# Mutating a nanobody against a Streptomyces DsbA family protein

The starting design was a 113-residue nanobody (VHH) directed at a DsbA family protein from an unclassified Streptomyces. No laboratory measurements entered this work, so all structures and binding effects are computed predictions.

Target sequence: MSDSSTRRPVVLDVWCDLQCTDCHSALADIAALRARYGDGLDPRLRHFPLEKHRHAFAAAQAAEEAAEQGRGWPYVEAVLARTTELATAGEPLLVEIARELGLDAEEFDTALIDGRHILVVDADQAEGKAIGVTGTPTYEVGGERLDGGKSQEGLRERIEEIVDGLLSD

Starting nanobody: QVQLQESGGGLVQAGGSLRLSCAASGNTVSTNIMGWYRQAPGKEREFVAAILSRGRIGYADSVKGRFTISRDNAKNTVYLQMNSLKPEDTAVYYCASRSSLYWGQGTQVTVSS

The predicted pose of the binder on its target:
Amino acid sequence: MSDSSTRRPVVLDVWCDLQCTDCHSALADIAALRARYGDGLDPRLRHFPLEKHRHAFAAAQAAEEAAEQGRGWPYVEAVLARTTELATAGEPLLVEIARELGLDAEEFDTALIDGRHILVVDADQAEGKAIGVTGTPTYEVGGERLDGGKSQEGLRERIEEIVDGLLSD
Amino acid sequence: QVQLQESGGGLVQAGGSLRLSCAASGNTVSTNIMGWYRQAPGKEREFVAAILSRGRIGYADSVKGRFTISRDNAKNTVYLQMNSLKPEDTAVYYCASRSSLYWGQGTQVTVSS
């Protein structure tokens, strides 16, 4: 018995640092993939704050808080659009972006201080390291890791090839 | 507020097993994200394992396949089953929850060759 209405979407894990300008560029690719595959693709943000980026860990925690408040991807987009400003303004900008999006900014302040999201960020980073992530963005789909840092020709096409193959199975 | 109590450490020979426990008190709905860190002498504290939202489980590469994290919701307790222990696993093991900034005193695990 086959029931295509219960078919699970292809998961696309995207390992990102939220101070990484290449991760900002990756959002266009993710948007194009979502438009092409609709419910057939489930893009997921995986945190990989790089040690060189002073505010990336806090930004990852902020993104988790935004996801709990129902605005995860819009928040990630807003933070990645302002990586230069984040580098100098720091954590106050993370709270201000939350306020601009209509989120509960007082809860954001608390979330950045009380450590409620540290474990999720650490777990994502550990899983990334275990599969060989060393830079961002890095994609994982169909068991294949794809490095997406710097402009890489054909990256979206390769992801599409893998997704097409998984969906035709 | 969540309070965490680690137990189950001890001395064990290489190849042996230990089961660590972390009892959580307080509002455990907010602590459905629970995990373990460890710190060996002279090293920084490192992530070991976690149970995350919706039951997702993460492991550090160094323990994958040997350690198993699990949860007993009726007892508000998270366990770390540690098998095939190596001297490199010697450390103080700390339990952590989503809402905890501070670690308890931890539980010592010592693996002798």

Numbering runs sequentially along each chain, not by an antibody scheme.

The nanobody sat against a target helix. Its Ile33 (CDR1), Ala50 and Leu52 (CDR2), and framework Tyr37 and Phe47 together covered the target's Leu119, Val120, Asp122, Ala123 and Ala126, with Tyr37 hydrogen-bonding to Asp122. Toward one end, the binder's Arg56 formed salt bridges with target Asp124 and Glu127, and its Asp61 touched target Ala130. At the other, CDR3 Arg98 paired with target Glu68, and CDR3 Leu101 rested on target Asp114.

Each mutant was built from, and compared with, the best design so far, called the incumbent.

## G58Y, S100N and L101G

This mutant was predicted to have much lower affinity than the incumbent. In the binder, CDR2 Gly58 had grazed target Glu127, while CDR3 Ser100 grazed target Asp114 and Leu101 packed against it. No reliable pose emerged afterward. Crowding by tyrosine or loss of the leucine contact could have contributed, but the effects could not be separated.

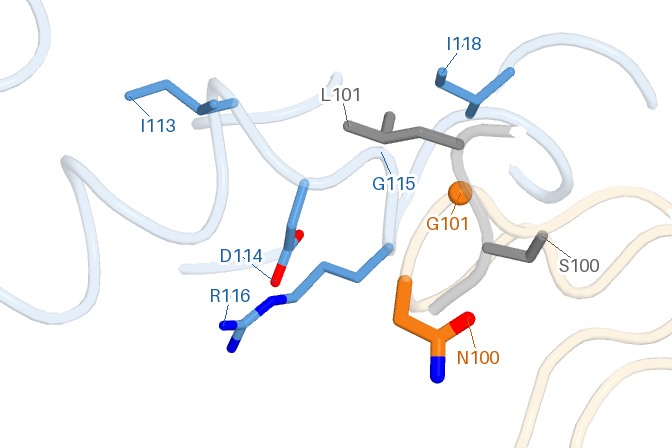
S100N and L101G laid onto the earlier pose near target Asp114 and Arg116, with old side chains gray, new ones orange and target residues blue. The close-ups each come from a single predicted structure, whose polar contacts are dashed; the text goes by what most predictions agree on, which may be fewer bonds.

## T28I, I33P and L52F

These mutations were expected to put the design ahead of the incumbent, and all three were carried forward. Binder position 28 in CDR1 made no lasting target contact as either residue. Pro33 only brushed target Leu119, whereas Ile33 had packed against Leu119 and Val120. Phe52 kept the leucine's contacts with target Val120 and Ala123. Its broader ring may have covered that nonpolar patch better, and proline may have stiffened CDR1, but no single mutation could be credited.

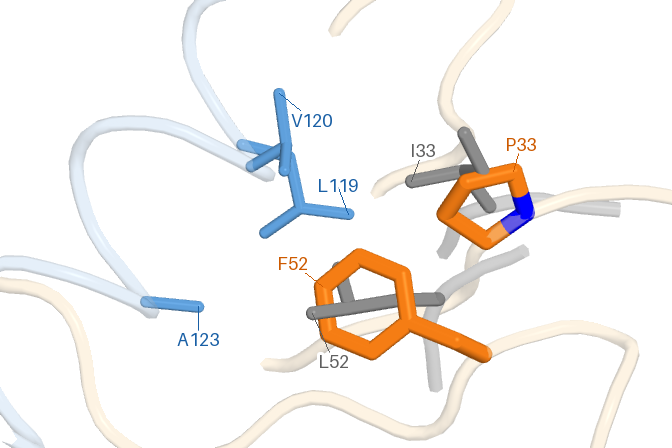
L52F and I33P beside target Leu119, Val120 and Ala123.

## G35A

The modelled interface for G35A was far worse than the incumbent's. The binder's Gly35, in CDR1, had lightly touched target Leu119, and with alanine no dependable complex was found. Since only a methyl group was added, the site may have had no room for a side chain.

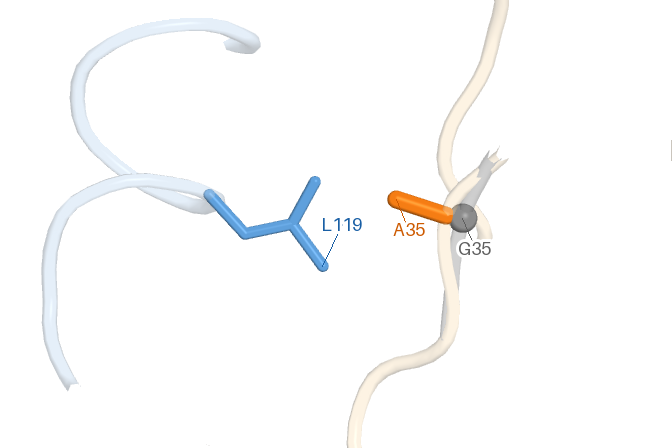
G35A laid onto the earlier pose beside target Leu119.

## G35Y

The G35Y mutant was predicted to associate with the target much less readily than the incumbent. Glycine's slight contact with target Leu119 gave way to an uncertain pose. An aromatic ring can pack well on leucine, but here it probably occupied space that the target helix needed.

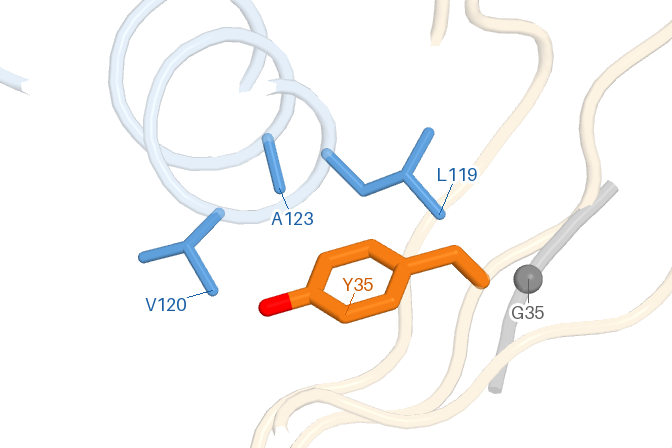
G35Y with target Leu119, Val120 and Ala123.

## G35L

Against the target, G35L was computed to perform far worse than the incumbent. Leucine matched the nonpolar character of target Leu119, which the glycine had skimmed, yet the binder could not be placed with confidence. Size seemed to matter more than chemical match.

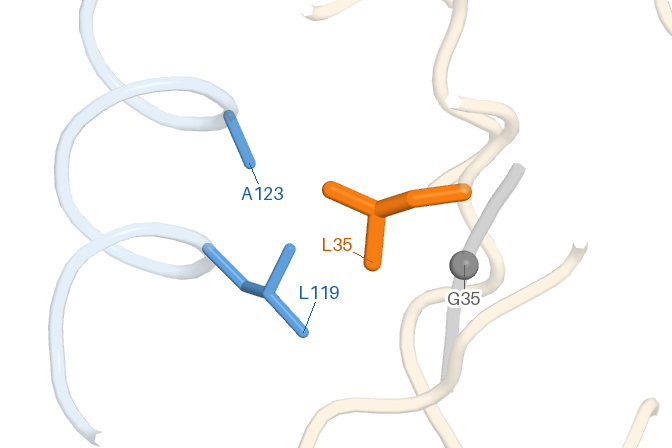
G35L near target Leu119 and Ala123.

## P33V, R56H and I57N

This combination was predicted to reduce affinity sharply from the incumbent's level. Binder Val33 restored packing on target Leu119 and Val120, and Asn57 in CDR2 grazed target Glu127 as Ile57 had. His56 hydrogen-bonded to target Arg46 and Glu127 and packed against the latter. It removed Arg56's like-charge approach to Arg46, but also its salt bridges to target Asp124 and Glu127.

Elsewhere, binder Phe52 lost target Val120, and binder Asp61 lost target Ala130. The missing salt bridges were a plausible cost, though not an isolated one.

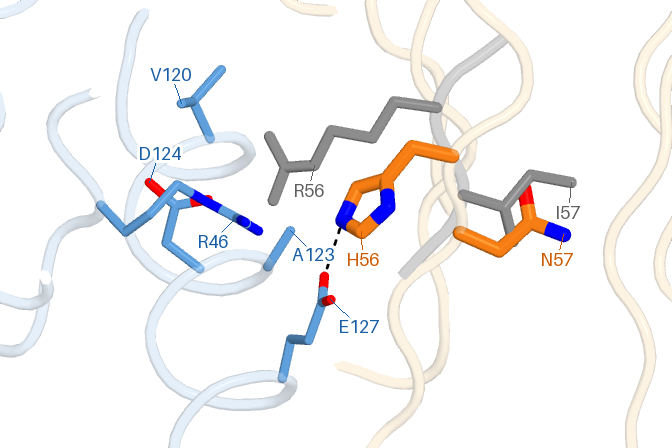
R56H and I57N near target Arg46, Asp124 and Glu127.

## G35E

G35E was expected to fall far behind the incumbent. The binder's glancing contact with target Leu119 was replaced by no credible pose. Besides adding bulk, glutamate would probably have buried a charge against a nonpolar side chain.

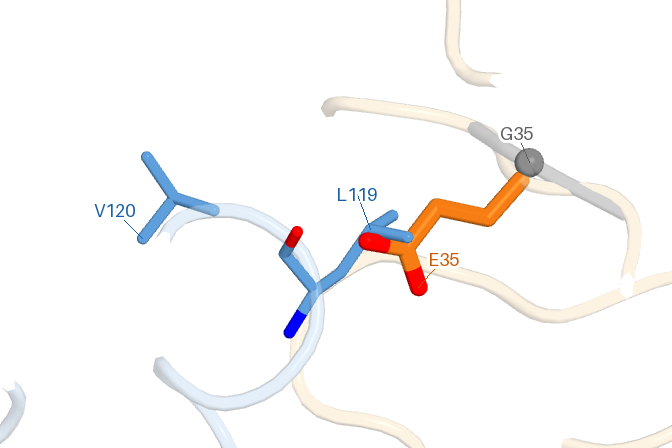
G35E laid onto the earlier pose near target Leu119 and Val120.

## G35N, Y59M and R98E

The predicted interface of this mutant was much poorer than the incumbent's. Binder Gly35 had brushed target Leu119, and CDR2 Tyr59 had brushed target Ala126 and Glu127. Binder Arg98 had bridged to target Glu68 and packed on target Arg116. No trustworthy pose remained. Glutamate facing Glu68 would turn attraction into repulsion, but filling position 35 might alone have explained the result.

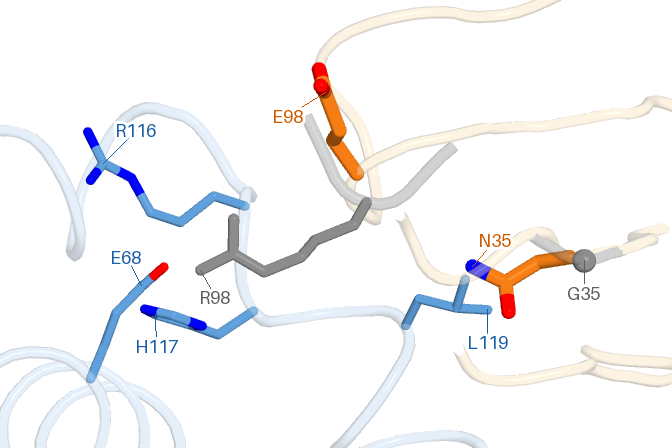
R98E and G35N laid onto the earlier pose near target Glu68, Arg116 and Leu119.

## P33L, G58N and Y59T

With these mutations, modelled association was far less favorable than for the incumbent. The three original binder residues had made only marginal contacts: Pro33 with target Leu119, Gly58 with Glu127, and Tyr59 with Ala126 and Glu127. The mutant had no well-defined placement, and those light contacts did not explain why.

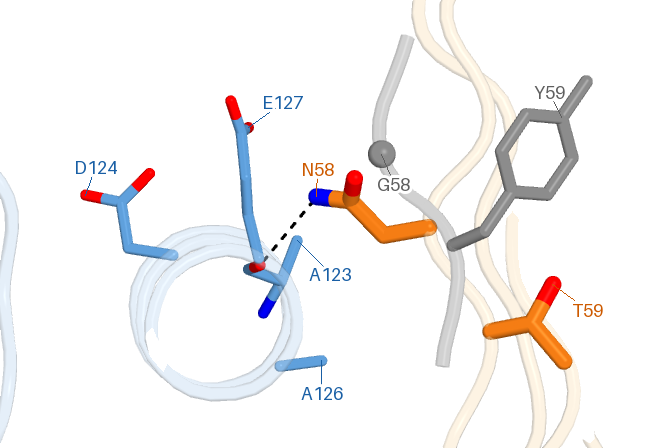
G58N and Y59T near target Ala123, Ala126 and Glu127.

## F52Y, R56A and G58A

This CDR2 mutant was predicted to perform much worse than the incumbent, and it yielded no reliable complex. Tyrosine added a hydroxyl where binder Phe52 had packed on target Val120 and Ala123. Ala56 could not replace the arginine's salt bridges to target Asp124 and Glu127, and Ala58 added a methyl beside Glu127. The setback fitted a need for Arg56, without proving it.

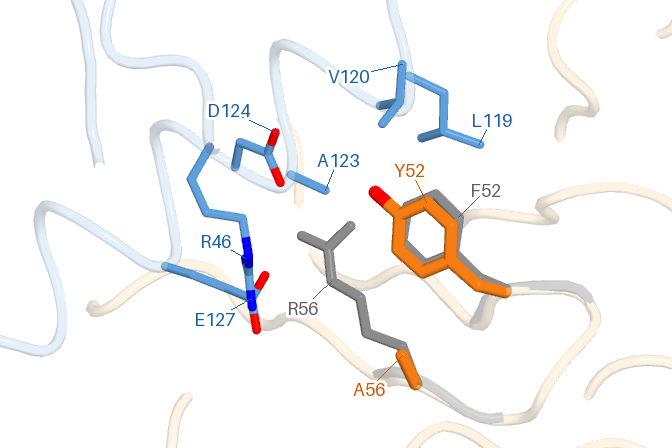
F52Y and R56A laid onto the earlier pose near target Val120, Ala123, Asp124 and Glu127.

## A96G

A96G was predicted to lose much of the incumbent's affinity. The binder's Ala96, at the base of CDR3, had no persistent target contact, yet glycine left the pose undetermined. Contacts offered no explanation, although added flexibility may have unsettled the loop carrying Arg98.

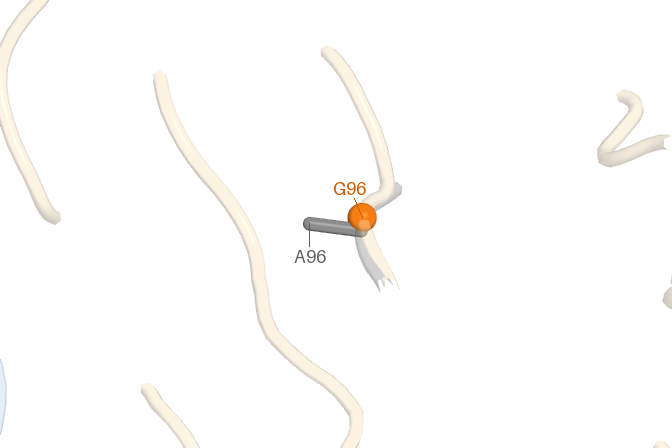
A96G, with no target residue close enough to be drawn.

## G58V

G58V was expected to come out ahead of the incumbent, and it was carried forward. Where binder Gly58 had only skimmed target Glu127, valine packed against both Ala123 and Glu127. These lie one helical turn apart, and the compact branched side chain probably filled spare space between the alanine's methyl and the glutamate's aliphatic stem. Earlier substitutions here had all come with other mutations, so they had not shown that glycine was required.

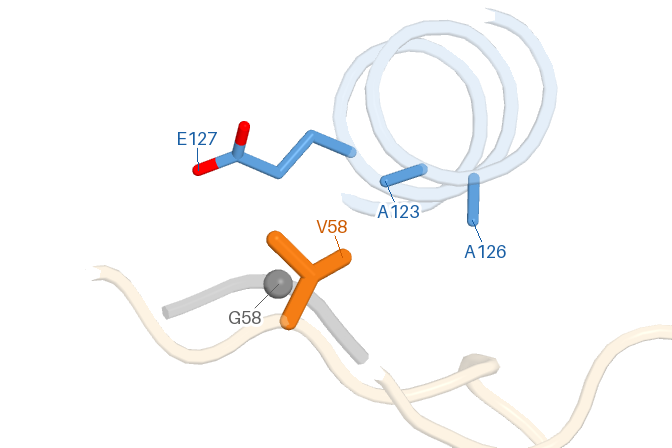
G58V beside target Ala123, Ala126 and Glu127.

## P33K, F52G and V58T

The computed interface for this mutant fell far short of the new incumbent's, and no convincing pose was obtained. Lysine brought a charge to where binder Pro33 had brushed target Leu119 and Val120. Gly52 removed the ring lying on target Val120 and Ala123, and Thr58 put a hydroxyl near target Ala123 and Glu127. Any of these could have weakened the nonpolar packing.

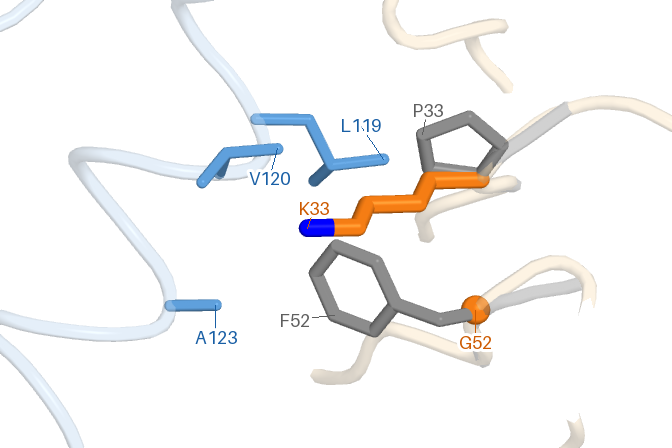
P33K and F52G laid onto the earlier pose near target Leu119, Val120 and Ala123.

## F52W

The F52W mutant was predicted to engage the target much less readily than the incumbent. Binder Phe52 had packed on target Val120 and Ala123, but tryptophan held no consistent contact. The pose shifted, and binder Arg98 lost its packing on target Arg116. The indole was probably too large to sit in the phenylalanine's place.

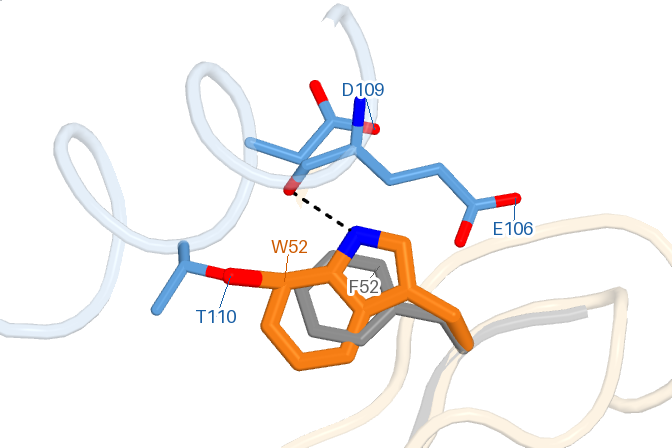
F52W with the old binder laid onto the new pose, near target Glu106, Asp109 and Thr110.

## L101K

L101K was computed to perform about on par with the incumbent, and it was not kept. Lysine preserved the binder's packing on target Asp114 and also reached target Ile113. It formed no salt bridge with the aspartate, which suggested that its hydrocarbon stem simply stood in for leucine.

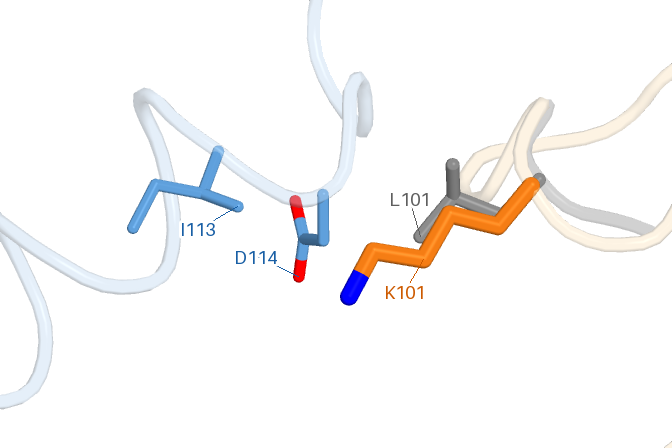
L101K beside target Ile113 and Asp114.

## S100D

S100D was predicted to leave affinity about the same, so the incumbent stayed. Binder Ser100 had grazed target Asp114 and Gly115, while Asp100 made a backbone-to-backbone hydrogen bond with Asp114. That bond did not use the new side chain, and any benefit may have been offset by bringing two acidic residues together.

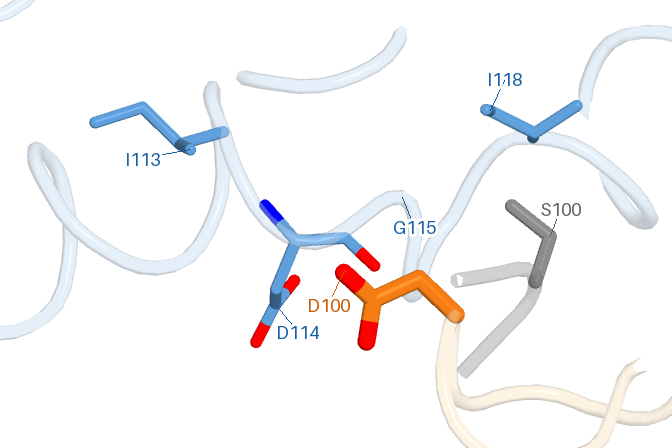
S100D near target Asp114 and Gly115.

## R98Y

R98Y was expected to rank far behind the incumbent. Binder Arg98 had formed a salt bridge with target Glu68 and, despite their like charges, had packed against target Arg116 and shared a backbone hydrogen bond with it. Tyrosine gave no dependable pose. This single mutation suggested that arginine's charge, its flexible reach or both helped anchor CDR3.

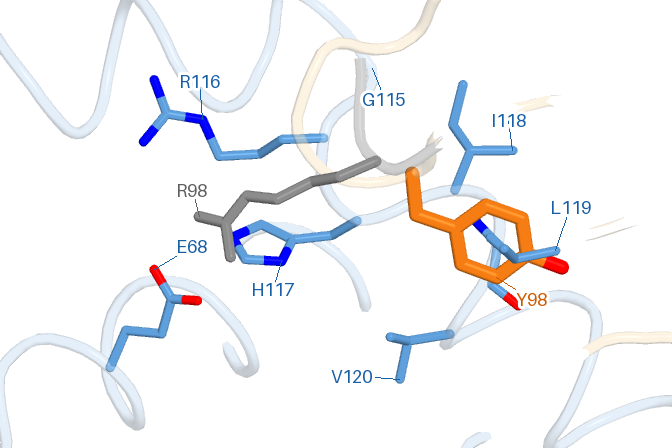
R98Y laid onto the earlier pose near target Glu68 and Arg116.

## The final design

The best design carried T28I, I33P, L52F and G58V. Its interface was modelled with confidence, and its predicted binding was far better than that of the start.

Final nanobody: QVQLQESGGGLVQAGGSLRLSCAASGNIVSTNPMGWYRQAPGKEREFVAAIFSRGRIVYADSVKGRFTISRDNAKNTVYLQMNSLKPEDTAVYYCASRSSLYWGQGTQVTVSS

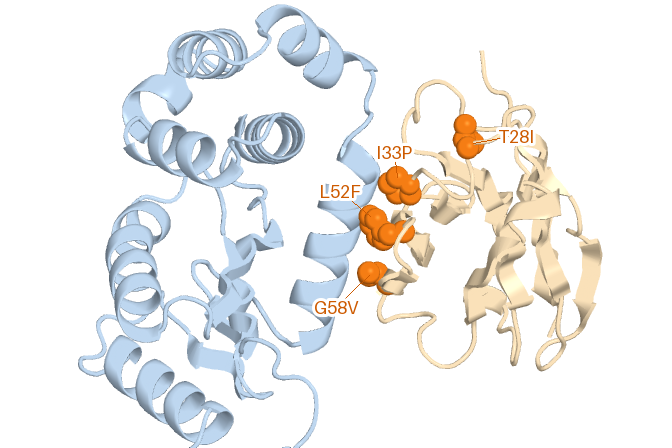
The whole final complex, with the target pale blue, the binder pale orange and side chains that differ from the start as orange spheres.

## What this target wants from a binder

The predictions favored a close-fitting, largely nonpolar surface over the target helix from Leu119 to Glu127. Binder Tyr37, Phe47 and Ala50 covered target Leu119, with Tyr37 also hydrogen-bonding to target Asp122, though none of the three was mutated. The preferred design had binder Phe52 over target Val120 and Ala123, and a small branched hydrophobe, Val58, against target Ala123 and Glu127.

Binder arginines flanked this patch, with Arg98 meeting target Glu68 and Arg56 meeting target Asp124 and Glu127. The case for Arg98 was firmer, since Arg56 was only changed alongside other residues. Binder positions 100 and 101, near target Asp114, each accepted a charged residue without clear gain.

The predictions argued against any side chain at binder position 35, tryptophan at 52, glycine at 96, and giving up either arginine.